# Designing a nanobody against an Agrobacterium DUF6074 protein

The target is a DUF6074 family protein from Agrobacterium.

Target sequence: MNSPPSECEIIVFPPSRQIGKARRLAELMIPLQIKEERKRAASYYSRQRDRFDIQMIAAGYSLERRKAELGLFEETLAIEMGRFVVKLAKQKKAEKAKQDERERVQE

Starting nanobody, numbered sequentially along the chain: EVQLVESGGGVVQPGGSLRLSCVASRIDFSTIFMAWYRQTPGNQRDWLATIFIGGGTGYADSVKGRFTVSRDNAKNTVYLQMNSLRPEDTALYYCRDMFSDYWGQGTLVTVSS

Co-folded model of the target and the binder:
């Protein structure tokens, strides 16, 4: 008979500590939003949130603790999304400047 | 095309408070992530805060603890409550559907004595 599972043994990392997953999720979602595929982007977020909640329920987390963990993950995700949007805006500005110089030279 | 209208800016003394509003149209508000940015002359826009579909929020370090973002989906509106304002918070403030290229005209906040 197995000993009772510990919180660490059931869940690889609590959602609040998964910074790399937050970054990867932001990088998946932002291009979809730019392409106006908003429902797909929302679906990636909702599926990840649901997977975390299932894992935390299985680990015996209280509702209050699950909300706190998801809130911290969402805070990290918001930061990573904000950073990536600024990065893409800088890339777009640079690409536009190159295109504008091309058009000016062709005149 | 999304249309966003910011309002609530004004002049306030250091330590004061303001509440900014952002009304969005032509988008299903329940499926988007809204964010606040600000810009000073000659600088790029800085991200300040994001609010998620489910109400989760994230903040830039420079405003964490002083600014609070919230949303009212029935009114298609996002709010930015700004407390303990400092002169360096003086800027043109923008709301945005976080992932579109669309920017409104912004609302000016001036913090001076």
């Amino acid at each position: 008979m197995n000993s009772p599972p510990s919180e660490c043994e059931i869940i690889v990392f609590p959602p609040s500590r998964q910074i790399g997953k937050a970054r990867r999720l932001a990088e998946l979602m932002i291009p979809l939003q730019i392409k106006e595929e908003r429902k797909r982007a929302a679906s990636y977020y909702s599926r990840q949130r649901d997977r975390f909640d299932i894992q935390m329920i299985a680990a015996g987390y209280s509702l209050e603790r699950r909300k706190a963990e998801l809130g911290l993950f969402e805070e990290t995700l918001a930061i990573e999304m904000g950073r990536f949007v600024v990065k893409l805006a800088k890339q777009k500005k640079a690409e536009k400047a190159k295109q504008d110089e091309r058009e000016r030279v062709q005149e | 095309e999304v249309q966003l209208v910011e309002s609530g800016g004004g002049v306030v003394q250091p330590g004061g408070s303001l509440r900014l509003s952002c009304v969005a149209s032509r988008i299903d508000f329940s499926t988007i992530f809204m964010a606040w940015y600000r810009q000073t002359p000659g600088n790029q826009r800085d991200w300040l805060a994001t609010i998620f579909i489910g109400g989760g929020t994230g903040y830039a370090d420079s405003v964490k603890g002083r600014f609070t973002v919230s949303r009212d989906n029935a009114k298609n509106t996002v709010y930015l409550q700004m407390n303990s304002l400092r002169p360096e918070d003086t800027a043109l403030y923008y709301c945005r559907d976080m992932f579109s290229d669309y920017w409104g005209q912004g609302t000016l906040v001036t913090v001076s004595s």

All structures and changes in binding described here are computed predictions, not measurements.

## The CDR2 and CDR3 loops

Trial 1. What does G58->M + D97->N do to the starting nanobody?

Result: It ranks lower, and the start remains the baseline. These substitutions add bulk to CDR2 and remove a charge from CDR3. Neither design can be placed reliably on the target, so contacts offer no explanation.

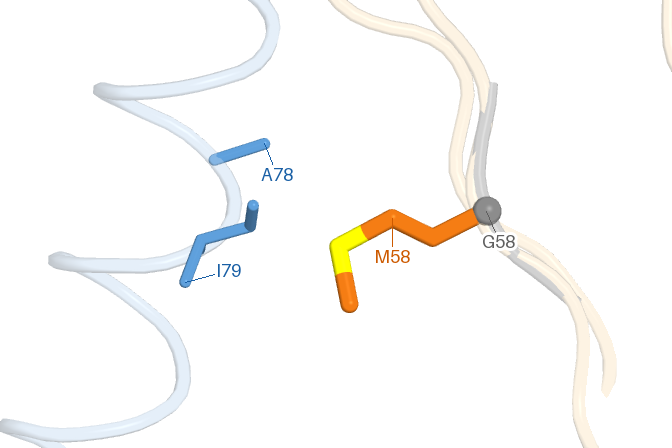
G58->M near target A78 and I79, with the old binder overlaid on the new pose, the old side chain gray, the new orange and target residues blue. Only one of the repeated predictions is pictured each time, with dashes for its possible hydrogen bonds; some don't hold up in repeat predictions, and the text doesn't count them.

Trial 2. How does G56->S + F99->L compare?

Result: The pair is predicted to boost binding and becomes the baseline. A credible pose now emerges. In CDR2, S56 hydrogen-bonds to target E74. In CDR3, L99 rests against target M29, Q33, R38 and A41, and its backbone hydrogen-bonds to Q33. Either substitution could be responsible.

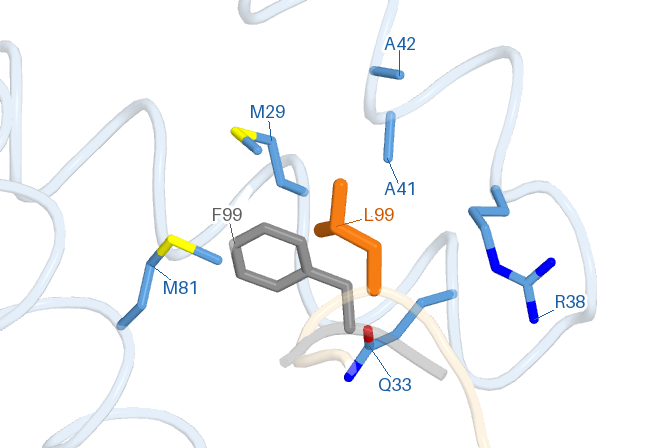
F99->L among target M29, Q33, R38 and A41, with the old binder overlaid on the new pose.

Trial 3. What follows from F52->L in CDR2?

Result: It scores far above the baseline and replaces it. Leucine meets the same target residues as phenylalanine: Y45, E74, L77 and A78. Elsewhere, binder T50 gains a hydrogen bond to the target's A78 backbone, and binder I27 and M98 reach target R38 and I30, while binder W47 leaves A78. The smaller hydrophobic side chain may let the surfaces settle together better.

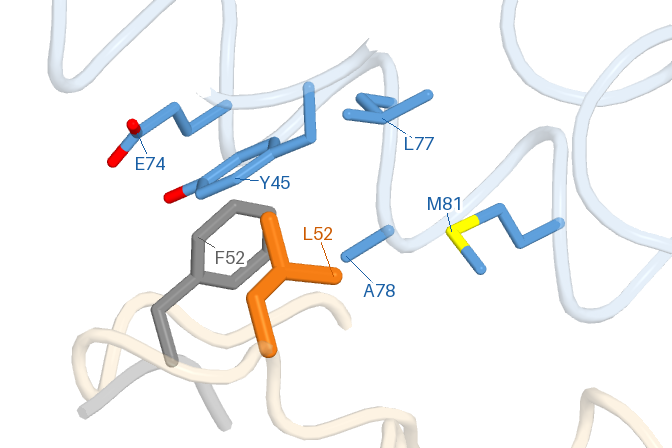
F52->L beside target Y45, E74, L77 and A78.

Trial 4. What about Y59->W + D101->E?

Result: This variant ranks lower and is dropped. CDR2 position 59 still only grazes target I79, and CDR3 position 101 keeps its salt bridge to target K92. The larger side chains add no contacts, while binder L52 loses target L77, perhaps through a small shift in the pose.

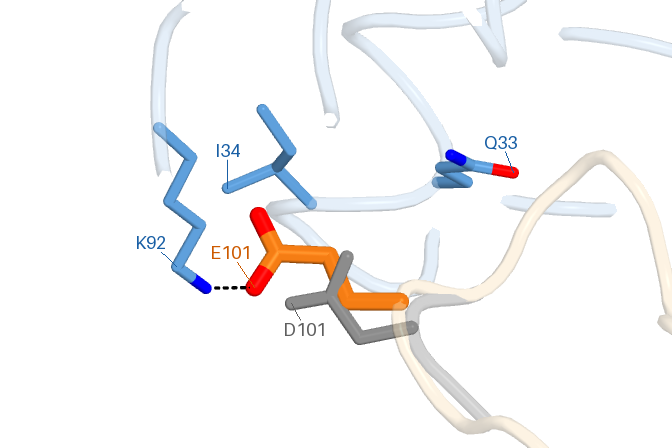
D101->E with target Q33, I34 and K92.

Trial 5. How does L52->F + D97->S fare?

Result: It is predicted to diminish binding sharply, so the baseline stays. No dependable pose remains. Phenylalanine reverses the gain of trial 3, and serine cannot replace the salt bridge from binder D97 to target R38. Both probably contribute.

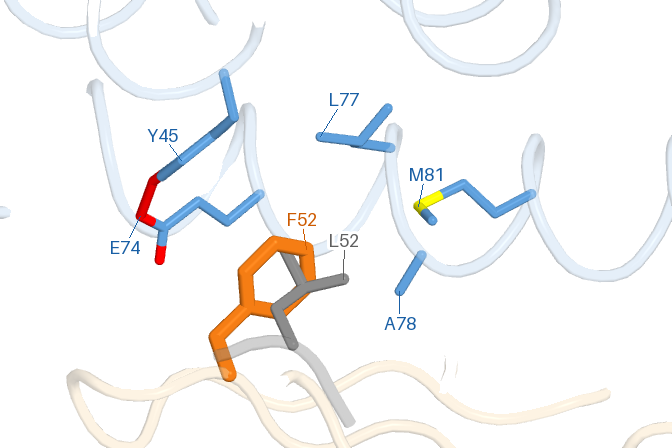
L52->F near target Y45, E74, L77 and A78.

## CDR1 and the neighbouring loops

Trial 6. What is the effect of T31->G in CDR1?

Result: The variant scores far below the baseline and is discarded. Threonine lies against target R38, whereas glycine hardly reaches it. Losing that support probably matters, and glycine may also loosen the loop.

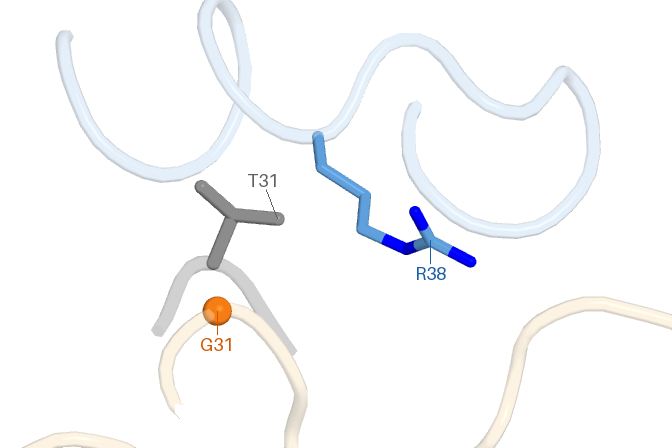
T31->G beside target R38.

Trial 7. Where does I32->A + D101->G rank?

Result: It ranks higher and becomes the baseline. In CDR1, I32 has no lasting target contact and alanine only brushes target R38. Glycine gives up the salt bridge to target K92. However, framework Y37 gains a hydrogen bond to the target's G82 backbone and binder M98 reaches target V85, although binder L52 and L99 lose target Y45 and I30, respectively. Trimming these side chains may allow a better seating, but their effects cannot be separated.

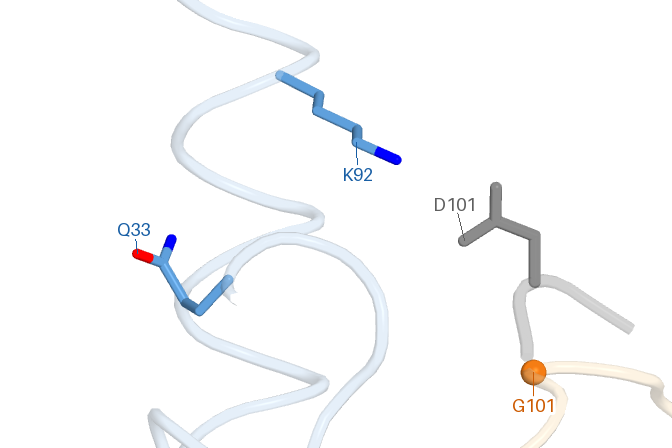
D101->G with target Q33 and K92.

Trial 8. What does L52->V + R96->D do?

Result: The pair is predicted to be very harmful and is not kept. The shorter valine retains target E74 and A78 but misses L77, and in CDR3 aspartate loses arginine's contact with target V85. Binder I53 gains target A42, but binder Y37, Q44 and M98 lose target G82, K90 and V85, respectively. This suggests a broad loosening, which either substitution could cause.

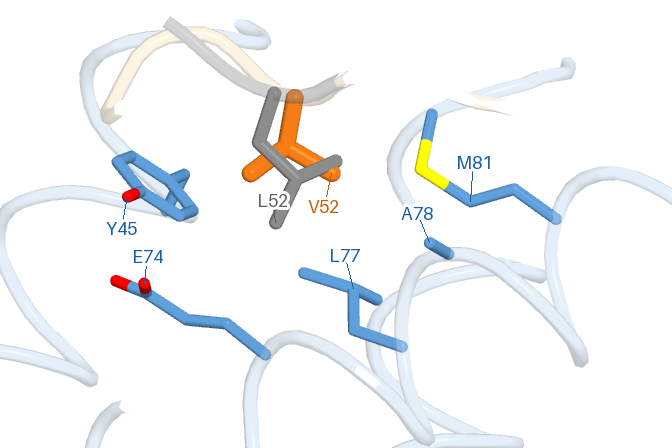
L52->V near target E74, L77 and A78.

Trial 9. How does I53->A in CDR2 compare?

Result: It is predicted to be harmless but no real gain, so the baseline stands. Alanine loses isoleucine's contact with target Y45. Binder K64 also loses its salt bridge to target E75, while binder Y102 picks up target I34. The two lost contacts appear dispensable here.

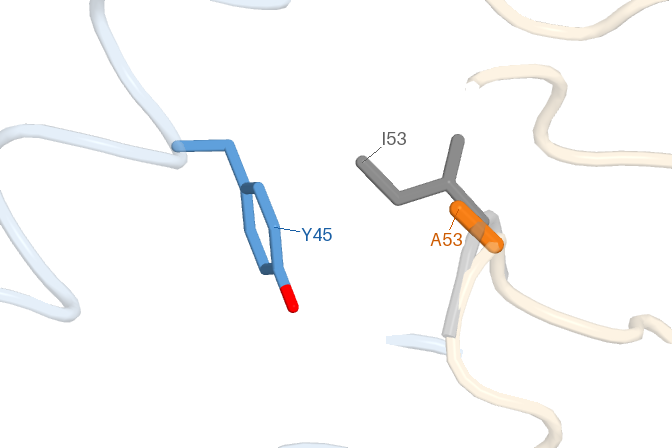
I53->A beside target Y45.

## Along the target helix from E74 to V85

Trial 10. What comes of T57->L + M98->R?

Result: The design ranks much lower and is set aside. Its placement becomes uncertain. In the baseline, binder T57 only skims target E75 and A78, while M98 nestles among target I30, M81 and V85. A charge in that hydrophobic patch is the likelier problem, though it is not tested alone.

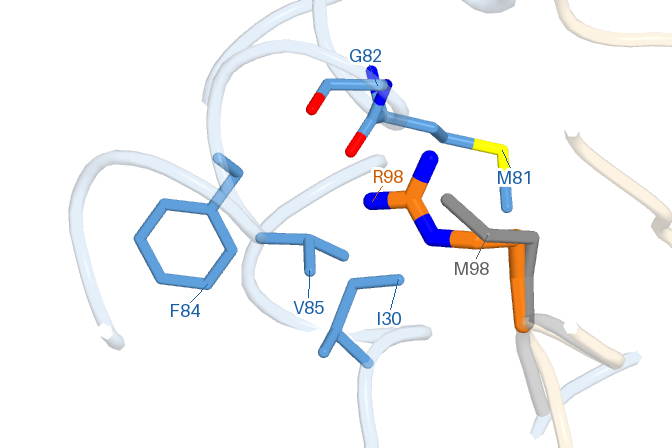
M98->R near target I30, M81 and V85, with the variant overlaid on the earlier pose.

Trial 11. And T50->N + S56->N, both in CDR2?

Result: This scores far below the baseline, which is retained. The variant has no reliable pose. Binder T50 and S56 normally hydrogen-bond to the target's A78 backbone and E74, respectively. Asparagine can also donate hydrogen bonds, but its greater length and different shape may not suit one or both sites.

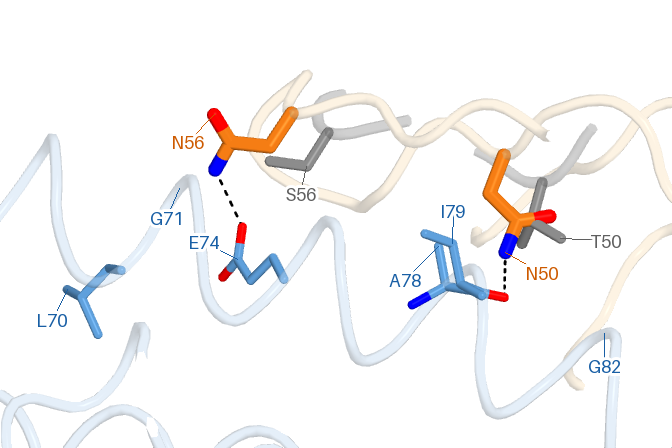
T50->N + S56->N with target E74, A78 and I79.

Trial 12. What happens with F33->M + T57->F?

Result: The pair ranks about level with the baseline and is not adopted. In CDR1, methionine preserves phenylalanine's contacts with target M29, Y45 and M81, suggesting that hydrophobic bulk matters more than a ring. Position 57 still only skims target E75 and A78. Its tolerance of phenylalanine strengthens the suspicion against M98->R in trial 10.

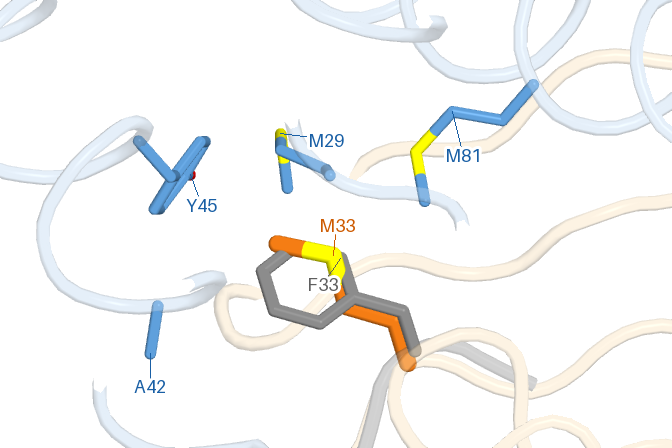
F33->M among target M29, Y45 and M81.

Trial 13. What does T50->P do alone?

Result: It is predicted to diminish binding greatly and is dropped. The pose is no longer well defined. Proline lacks the hydroxyl for the hydrogen bond to the target's A78 backbone, and it may also distort the binder's strand.

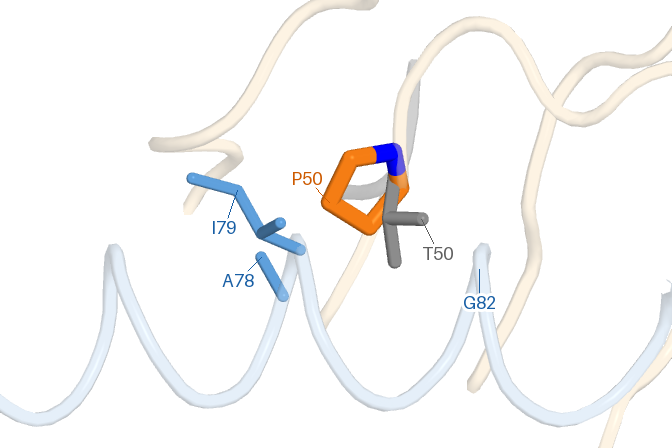
T50->P near target A78, I79 and G82, with the variant overlaid on the earlier pose.

Trial 14. How does G58->D + Y59->R in CDR2 fare?

Result: It ranks far lower, leaving the baseline unchanged. No convincing pose is found, although binder G58 only lightly contacts target E75, A78 and I79, and Y59 just grazes I79. Aspartate might crowd the helix or repel target E75, but these faint contacts do not establish a cause.

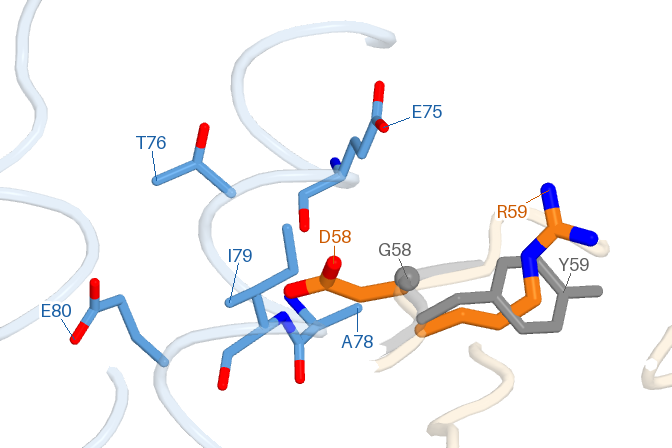
G58->D + Y59->R near target E75, A78 and I79, with the variant overlaid on the earlier pose.

## Around target R38

Trial 15. What is predicted for D97->N + S100->N in CDR3?

Result: The variant scores below the baseline and is not kept. Neutral N97 loses the salt bridge to target R38, and position 100's light contact moves from R38 to target Q33 and I34. Binder L99 trades target M29 and A41 for Q33, and binder I27 leaves R38. The lost charge may unmoor the loop, though neither substitution is isolated.

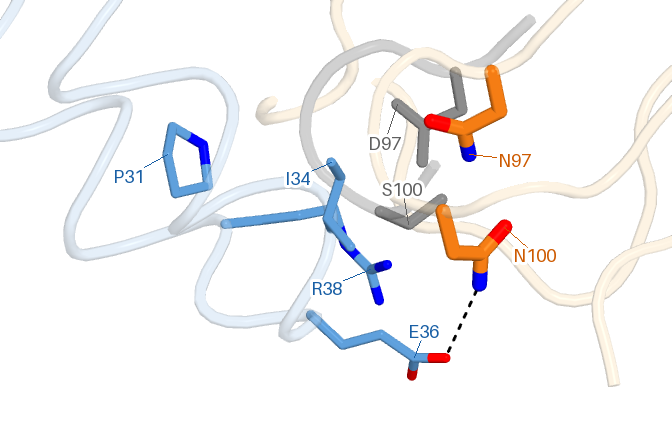
D97->N + S100->N near target I34 and R38.

Trial 16. What about I27->D + L99->G?

Result: The pair is predicted to be harmful, and the baseline holds. In CDR1, aspartate loses isoleucine's contact with target R38 and forms no steady salt bridge. Glycine gives up leucine's contacts with target M29, R38, A41 and A42, only brushing Q33 and I34. Binder L52 regains target Y45, but binder R26 moves against the like-charged R38. Lost packing and repulsion could both contribute.

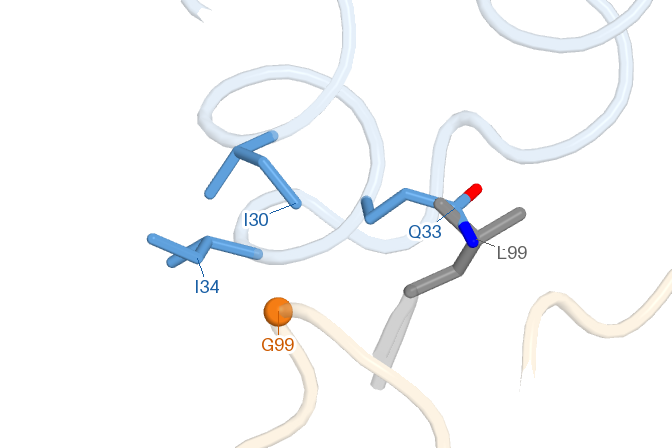
L99->G near target I30, Q33 and I34, with the old binder overlaid on the new pose.

## The whole interface

The best design comes from trial 7 and carries I32->A + F52->L + G56->S + F99->L + D101->G. It ranks far higher than the start and has a confidently predicted interface.

Final sequence: EVQLVESGGGVVQPGGSLRLSCVASRIDFSTAFMAWYRQTPGNQRDWLATILIGGSTGYADSVKGRFTVSRDNAKNTVYLQMNSLRPEDTALYYCRDMLSGYWGQGTLVTVSS

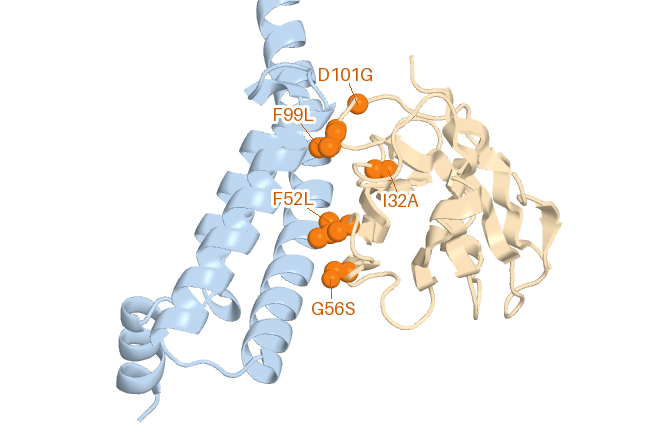
The final complex, with the target pale blue, the binder pale orange and side chains that differ from the start as orange spheres.

Along the target's E74 to V85 helix, the predictions favor a close fit: leucine rather than phenylalanine at binder position 52, and small hydroxyl side chains at 50 and 56 for the target's A78 backbone and E74. Framework Y37, W47 and W103, with R96 in CDR3, extend the contact along this helix.

Around target R38, they favor threonine at binder position 31, which hydrogen-bonds to it in the final model, and probably aspartate at 97. Hydrophobic side chains at binder 27, 33, 98 and 99 cover the stem of R38 and target M29, I30, Y45 and M81.

Binder positions 53 and 57 appear tolerant, and small residues at 32 and 101 are favored together, even without the salt bridge to target K92. The predictions argue against glycine at binder 31 and proline at 50. On the weaker evidence of paired substitutions, they also discourage a charge at 98, new charges at 58 and 59, and shortening L52 or L99.